Student: What surface does this nanobody cover?

Tutor: A helical face and neighboring loops of a bacterial Rid family detoxifying hydrolase. None of these binders has been made or tested; structures and binding effects alike are predictions.

Student: The target is: MKEIMHSTYAHTPVGPYSLAVKAGSLIFMSGQIAPAATGANLYEAQTRAILNTIQSILHSWQLTMDNILKATIFLTDMNQFSVVNDVYASFFPTTPPARSCVEVSSLPKDSKVEIEVIVTAE

The starting nanobody is: QVQLQESGGGLVQAGGSLRLSCAVSGITASYVNMYWYRQAPGKQRELVAIIFGDGYLYYADSAKGRFTISRDNTKNTVYLQMDNLKPEDTAVYYCNAGLGIDEYWGQGTQVTVSS

Predicted structure:
Amino acid sequence: MKEIMHSTYAHTPVGPYSLAVKAGSLIFMSGQIAPAATGANLYEAQTRAILNTIQSILHSWQLTMDNILKATIFLTDMNQFSVVNDVYASFFPTTPPARSCVEVSSLPKDSKVEIEVIVTAE
Amino acid sequence: QVQLQESGGGLVQAGGSLRLSCAVSGITASYVNMYWYRQAPGKQRELVAIIFGDGYLYYADSAKGRFTISRDNTKNTVYLQMDNLKPEDTAVYYCNAGLGIDEYWGQGTQVTVSS
């Protein structure tokens, strides 16, 4: 059965989507963005903010980053991949999830990075 | 209800120090990214410093070497230690918390640096 997941550490959905959906032991989280994150490099700052948000959402469900099975990274400039990857690696020091990284023309709210994850509740 | 309350502003002589505080309620400050901004009269609000949820720190060029952002998780409070203050640091300082696309702002605290 489909279960809708909620967290105080995520914005309330503003459209026809859920923060995350659980089916059996699998949780499918909507792509996370952080368009207000700023710093010397927007790709670095948004990647860090997104991963901190994902971690906080998982902690609110009594889960950790180690429960992530698959991460998909969307970015608007593949030349920034090494910057994004360095931040990403710092959140997965031992057992990284399966991963895809793709370049896209644009992301919501003029974001530079979006990350979605599939998580195991076990 | 998420609330941010800044304090610690005031008048200080150039070369002096101030410590700003941002008391956070309604969320855990170590679970979000926390920002200090400032806005001088007639200027756009500018970023000063960030403490990310994982503890990573960022400083704007104007703050490097002089300002230190930190967090006390037992008090759920974020600090901005400002040393060697200059007249150009005069501004209202704002605390901000980011949750994805949502932002929460404090009311601001005035810092005035006299020459």

Numbering runs sequentially along each chain. Binder I50 grazes target T38, while binder Y56 hydrogen-bonds to target E44 and touches R48. What about I50D with Y56F?

Tutor: This mutant is expected to be a weaker binder, with no reliable placement. The added charge or missing hydroxyl could be responsible.

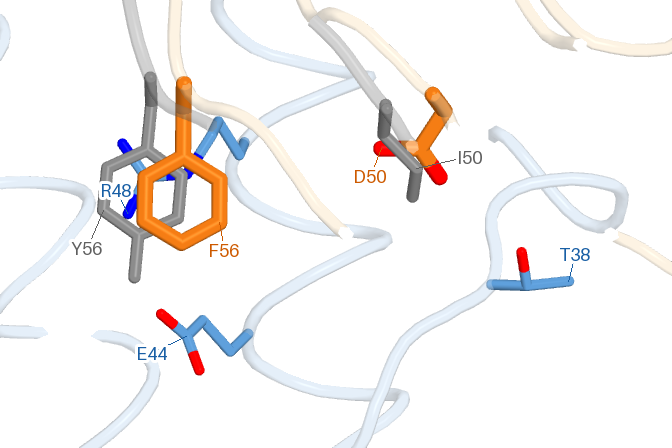
I50D and Y56F near target T38, E44 and R48, with old side chains gray, new ones orange and target residues blue. Throughout, dashed lines are the polar contacts of just the one model drawn; the description keeps to bonds found in a majority of the models.

Student: And Y56D alone, at that E44 and R48 patch?

Tutor: The modelled interaction gets far weaker, and its geometry is uncertain. Aspartate removes the ring and may repel target E44.

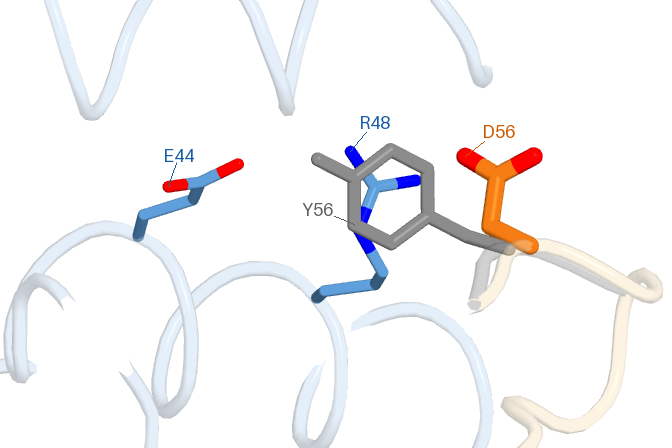
Y56D overlaid on the earlier pose, near target E44 and R48.

Student: Binder E103 rests against target A36. What does E103Q do?

Tutor: It is expected to help, and becomes the current lead. Glutamine keeps that contact, perhaps suiting alanine better without a charge. Binder N33 gains a hydrogen bond to target A49's backbone, though binder D54 loses its salt bridge to target R48.

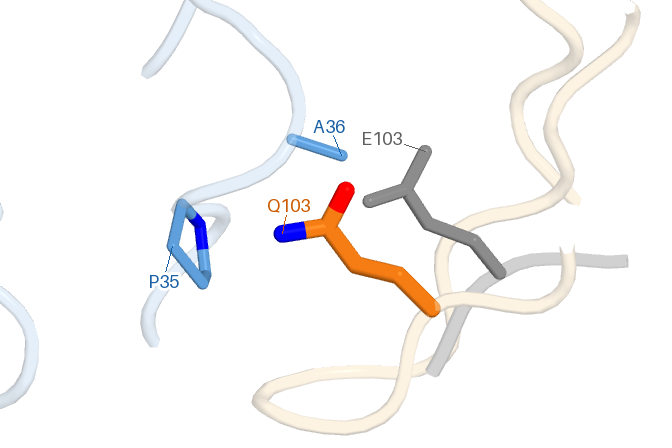
E103Q beside target P35 and A36.

Student: How about Y31H with G98M? Binder Y31 touches target Y9 and makes a backbone hydrogen bond to S56; binder G98 has no consistent partner.

Tutor: They are expected to reduce affinity sharply. No dependable pose emerges; histidine may cover too little surface, or methionine may crowd the loop.

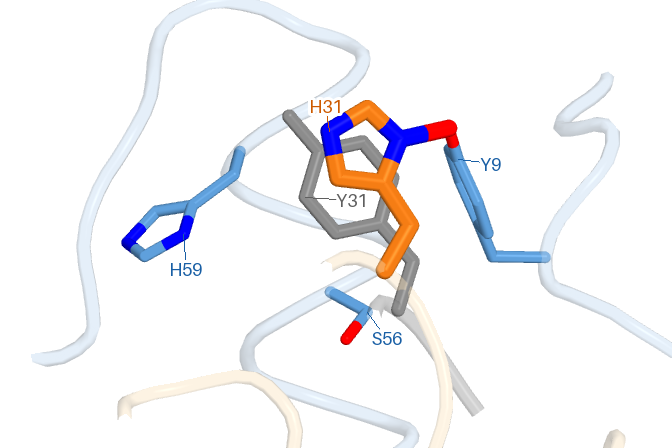
Y31H near target Y9, S56 and H59.

Student: Binder F52 lies against target R48 and A49, and binder Y58 hydrogen-bonds to target A40's backbone. What of F52L with Y58F?

Tutor: A much weaker binder is expected. Leucine retains only target R48, and phenylalanine meets target G39 but lacks the hydrogen-bonding hydroxyl. Either loss could matter.

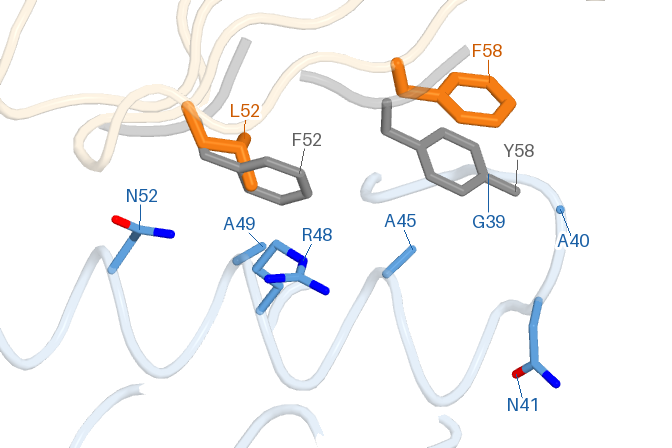
F52L and Y58F near target G39, A40, R48 and A49.

Student: And L99I, where leucine contacts target A10?

Tutor: Predicted affinity is about unchanged, so the current lead stays. Isoleucine reaches target Y9 too, but losses elsewhere may offset that.

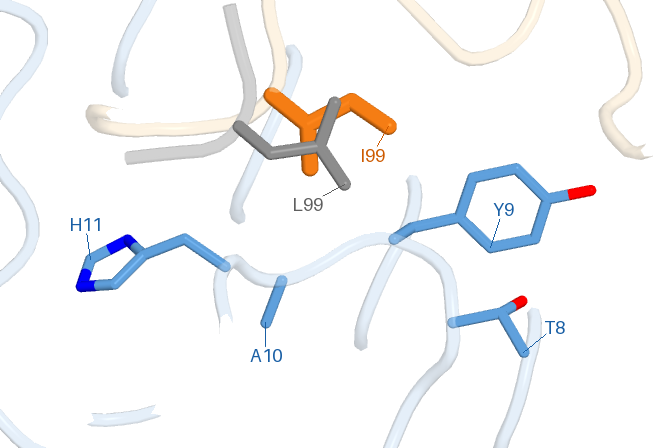
L99I beside target Y9 and A10.

Student: What about Y35V with Y58D? Binder Y35 covers target A36 and A37, and binder Y58 bonds to target A40's backbone.

Tutor: The pair is expected to hurt badly. The binder cannot be placed confidently, possibly because two broad rings give way to short side chains.

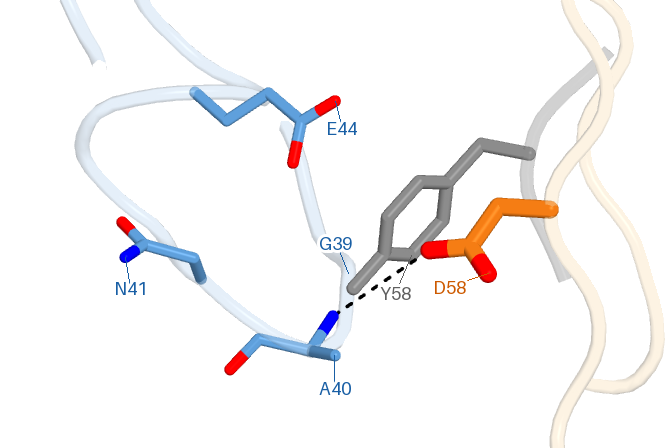
Y58D near target G39, A40 and E44.

Student: What if F52N replaces the ring against target R48 and A49?

Tutor: The modelled interaction gets much weaker, with no trustworthy pose. Small, polar asparagine probably cannot cover the alanine and the arginine's long side chain.

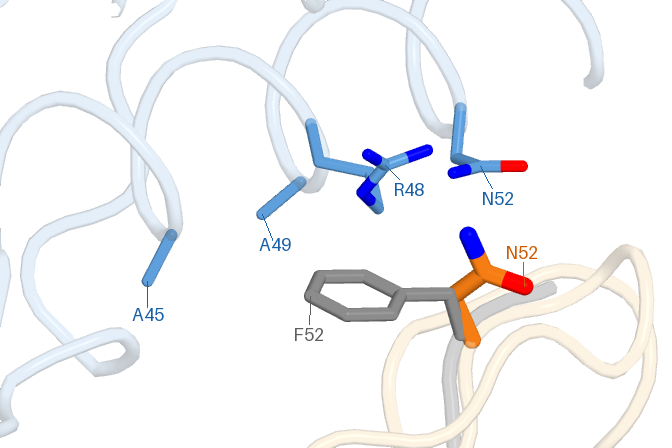
F52N overlaid on the earlier pose, near target R48 and A49.

Student: Binder I50 now brushes target A45, and binder I101 nestles among target H11, V14, I33 and K109. How do I50N and I101V fare?

Tutor: They are expected to reduce affinity. Asparagine skims target T38, while valine touches target H11, I33 and P35 but misses V14 and K109. It may underfill that site, though neither mutation is isolated.

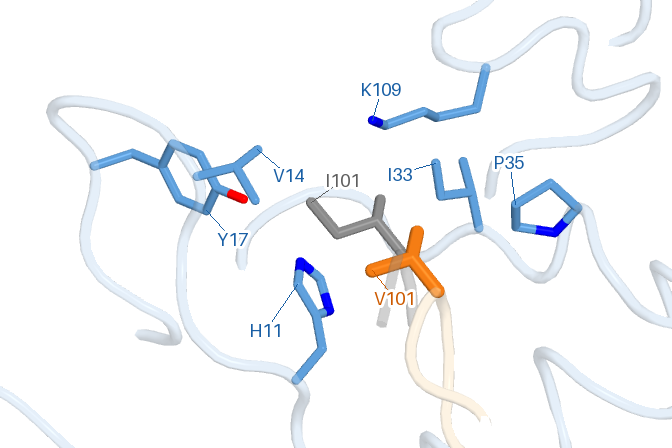
I101V among target H11, V14, I33, P35 and K109.

Student: And F52Y, adding a hydroxyl to the ring on target R48 and A49?

Tutor: Here it is expected to hurt. Tyrosine keeps both partners, so its own contacts don't explain the decline.

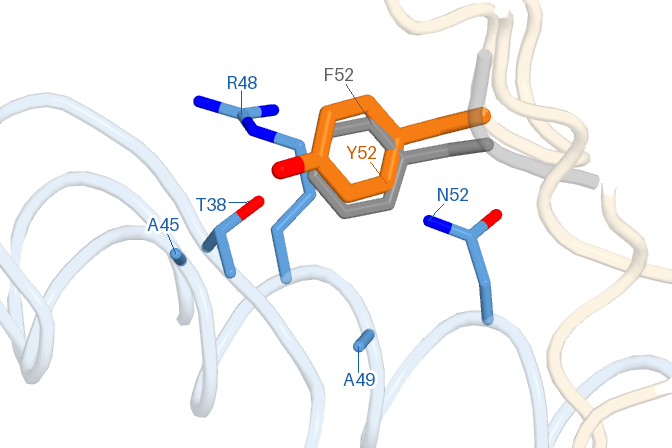
F52Y near target R48 and A49.

Student: Binder D54 touches target N52 and makes a backbone hydrogen bond to it. What happens with D54P?

Tutor: This mutant is expected to be a far weaker binder. Its placement is unresolved, but proline lacks a backbone NH and may distort the CDR2 turn.

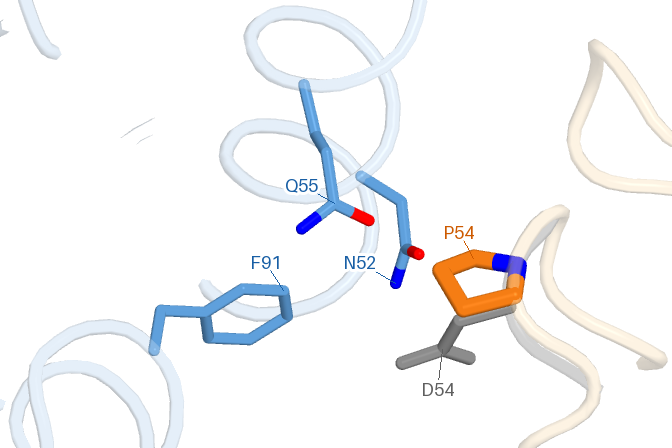
D54P overlaid on the earlier pose, near target N52, Q55 and F91.

Student: Binder I27 leans on target Y9, which binder T28 only grazes. What about I27W with T28V?

Tutor: Together they are expected to enhance affinity, and both join the current lead. Tryptophan keeps the Y9 contact and hydrogen-bonds to target T8's backbone, while valine's backbone bonds to target Y9. These bonds may anchor CDR1, though the credit can't be divided.

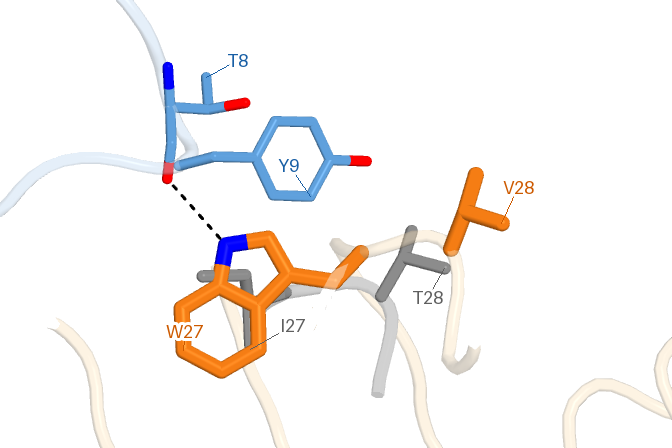
I27W and T28V beside target T8 and Y9.

Student: Binder F52 still contacts target R48 and A49. What does F52Y do in this background?

Tutor: The modelled interaction gets stronger, and the mutation is kept. Tyrosine has the same partners, while binder Y58 regains a bond to target A40's backbone that the previous mutant loses. The reversal suggests a dependence on the surrounding sequence.

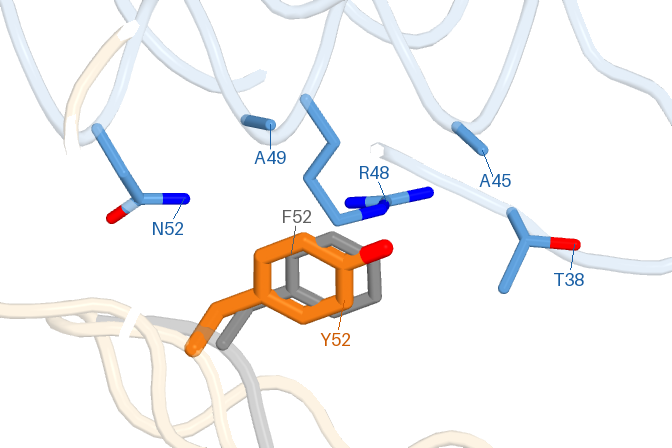
F52Y with target A45, R48 and A49.

Student: And I101R, where isoleucine contacts target H11, V14, I33, P35 and K109?

Tutor: That is expected to reduce affinity greatly. Arginine retains only target I33. A long, positive side chain probably suits neither this largely nonpolar site nor target K109.

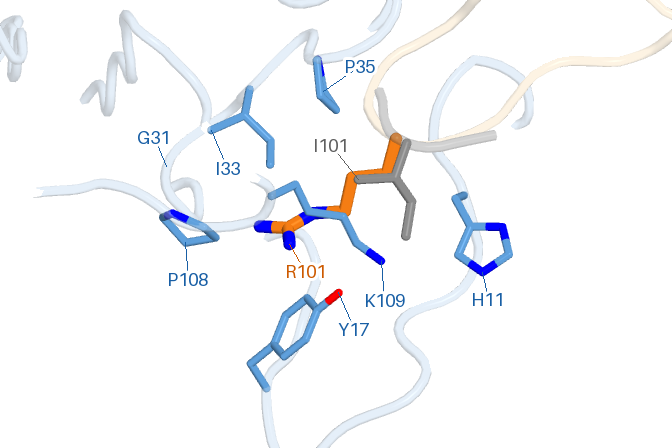
I101R among target H11, I33, P35 and K109.

Student: What about G98A with L99I? Binder G98 lacks a regular contact, and L99 touches target Y9 and A10.

Tutor: This mutant is expected to be a stronger binder and becomes the current lead. Alanine just reaches target A36; isoleucine keeps both partners and adds target H11. Since L99I alone is neutral in an earlier background, alanine may help by stiffening CDR3, but it is never tried separately.

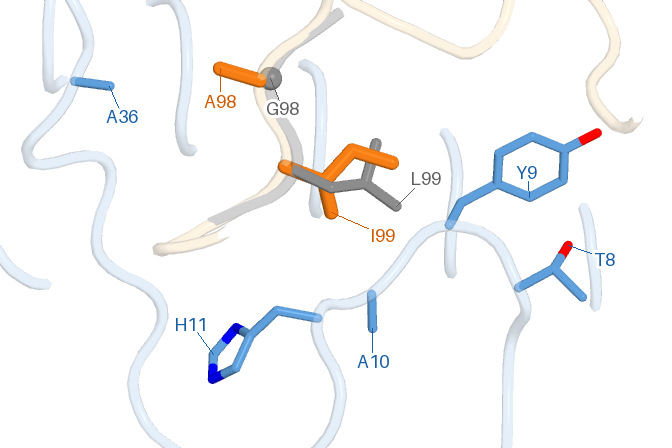
G98A and L99I near target Y9, A10, H11 and A36.

Student: Binder V28's backbone bonds to target Y9. What does V28T do?

Tutor: The modelled interaction stays about level, so valine remains. Threonine makes the same backbone bond, which probably depends little on the side chain.

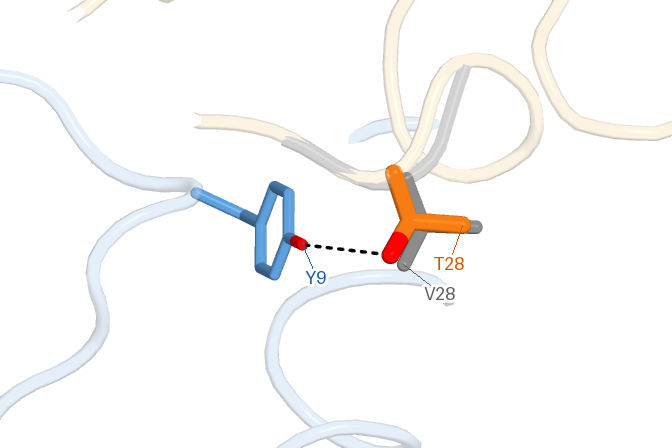
V28T beside target Y9.

Student: Which design is best overall?

Tutor: The one carrying I27W, T28V, F52Y, G98A, L99I and E103Q. It has a confidently predicted interface and is expected to be a far stronger binder than the start.

Its sequence is: QVQLQESGGGLVQAGGSLRLSCAVSGWVASYVNMYWYRQAPGKQRELVAIIYGDGYLYYADSAKGRFTISRDNTKNTVYLQMDNLKPEDTAVYYCNAAIGIDQYWGQGTQVTVSS

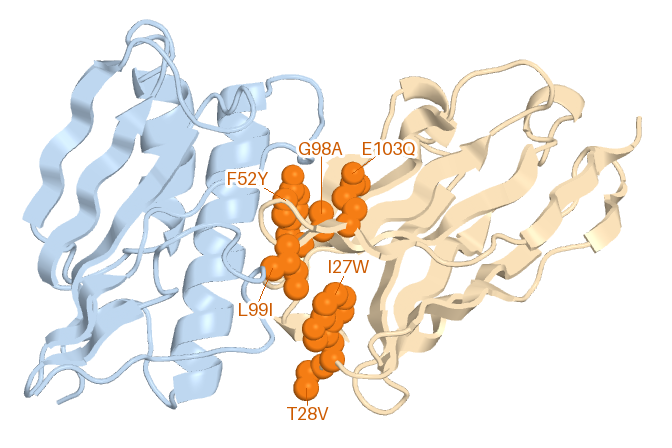
The final complex, with the target pale blue, the binder pale orange and changed side chains as orange spheres.

Student: So what does this target want from a binder?

Tutor: In CDR1, the predictions favor aromatic W27 and Y31 around target Y9, with valine or threonine at 28 supplying a backbone bond. In CDR2, they favor a ring at 52 over target R48 and A49, with phenylalanine or tyrosine preferred according to background. They also favor keeping binder D54 against target N52, and the tyrosines at 56 and 58 against target R48 and the A40 backbone.

In CDR3, they favor alanine at 98 paired with isoleucine at 99, isoleucine at 101 filling the site around target V14, I33 and P35, and neutral glutamine at 103. They argue against aspartate at binder 56, asparagine at 52, proline at 54 and arginine at 101. Less certainly, since these mutations come in pairs, they disfavor polar residues at 50, bulk at 98 and replacing the tyrosines at 31, 35 and 58.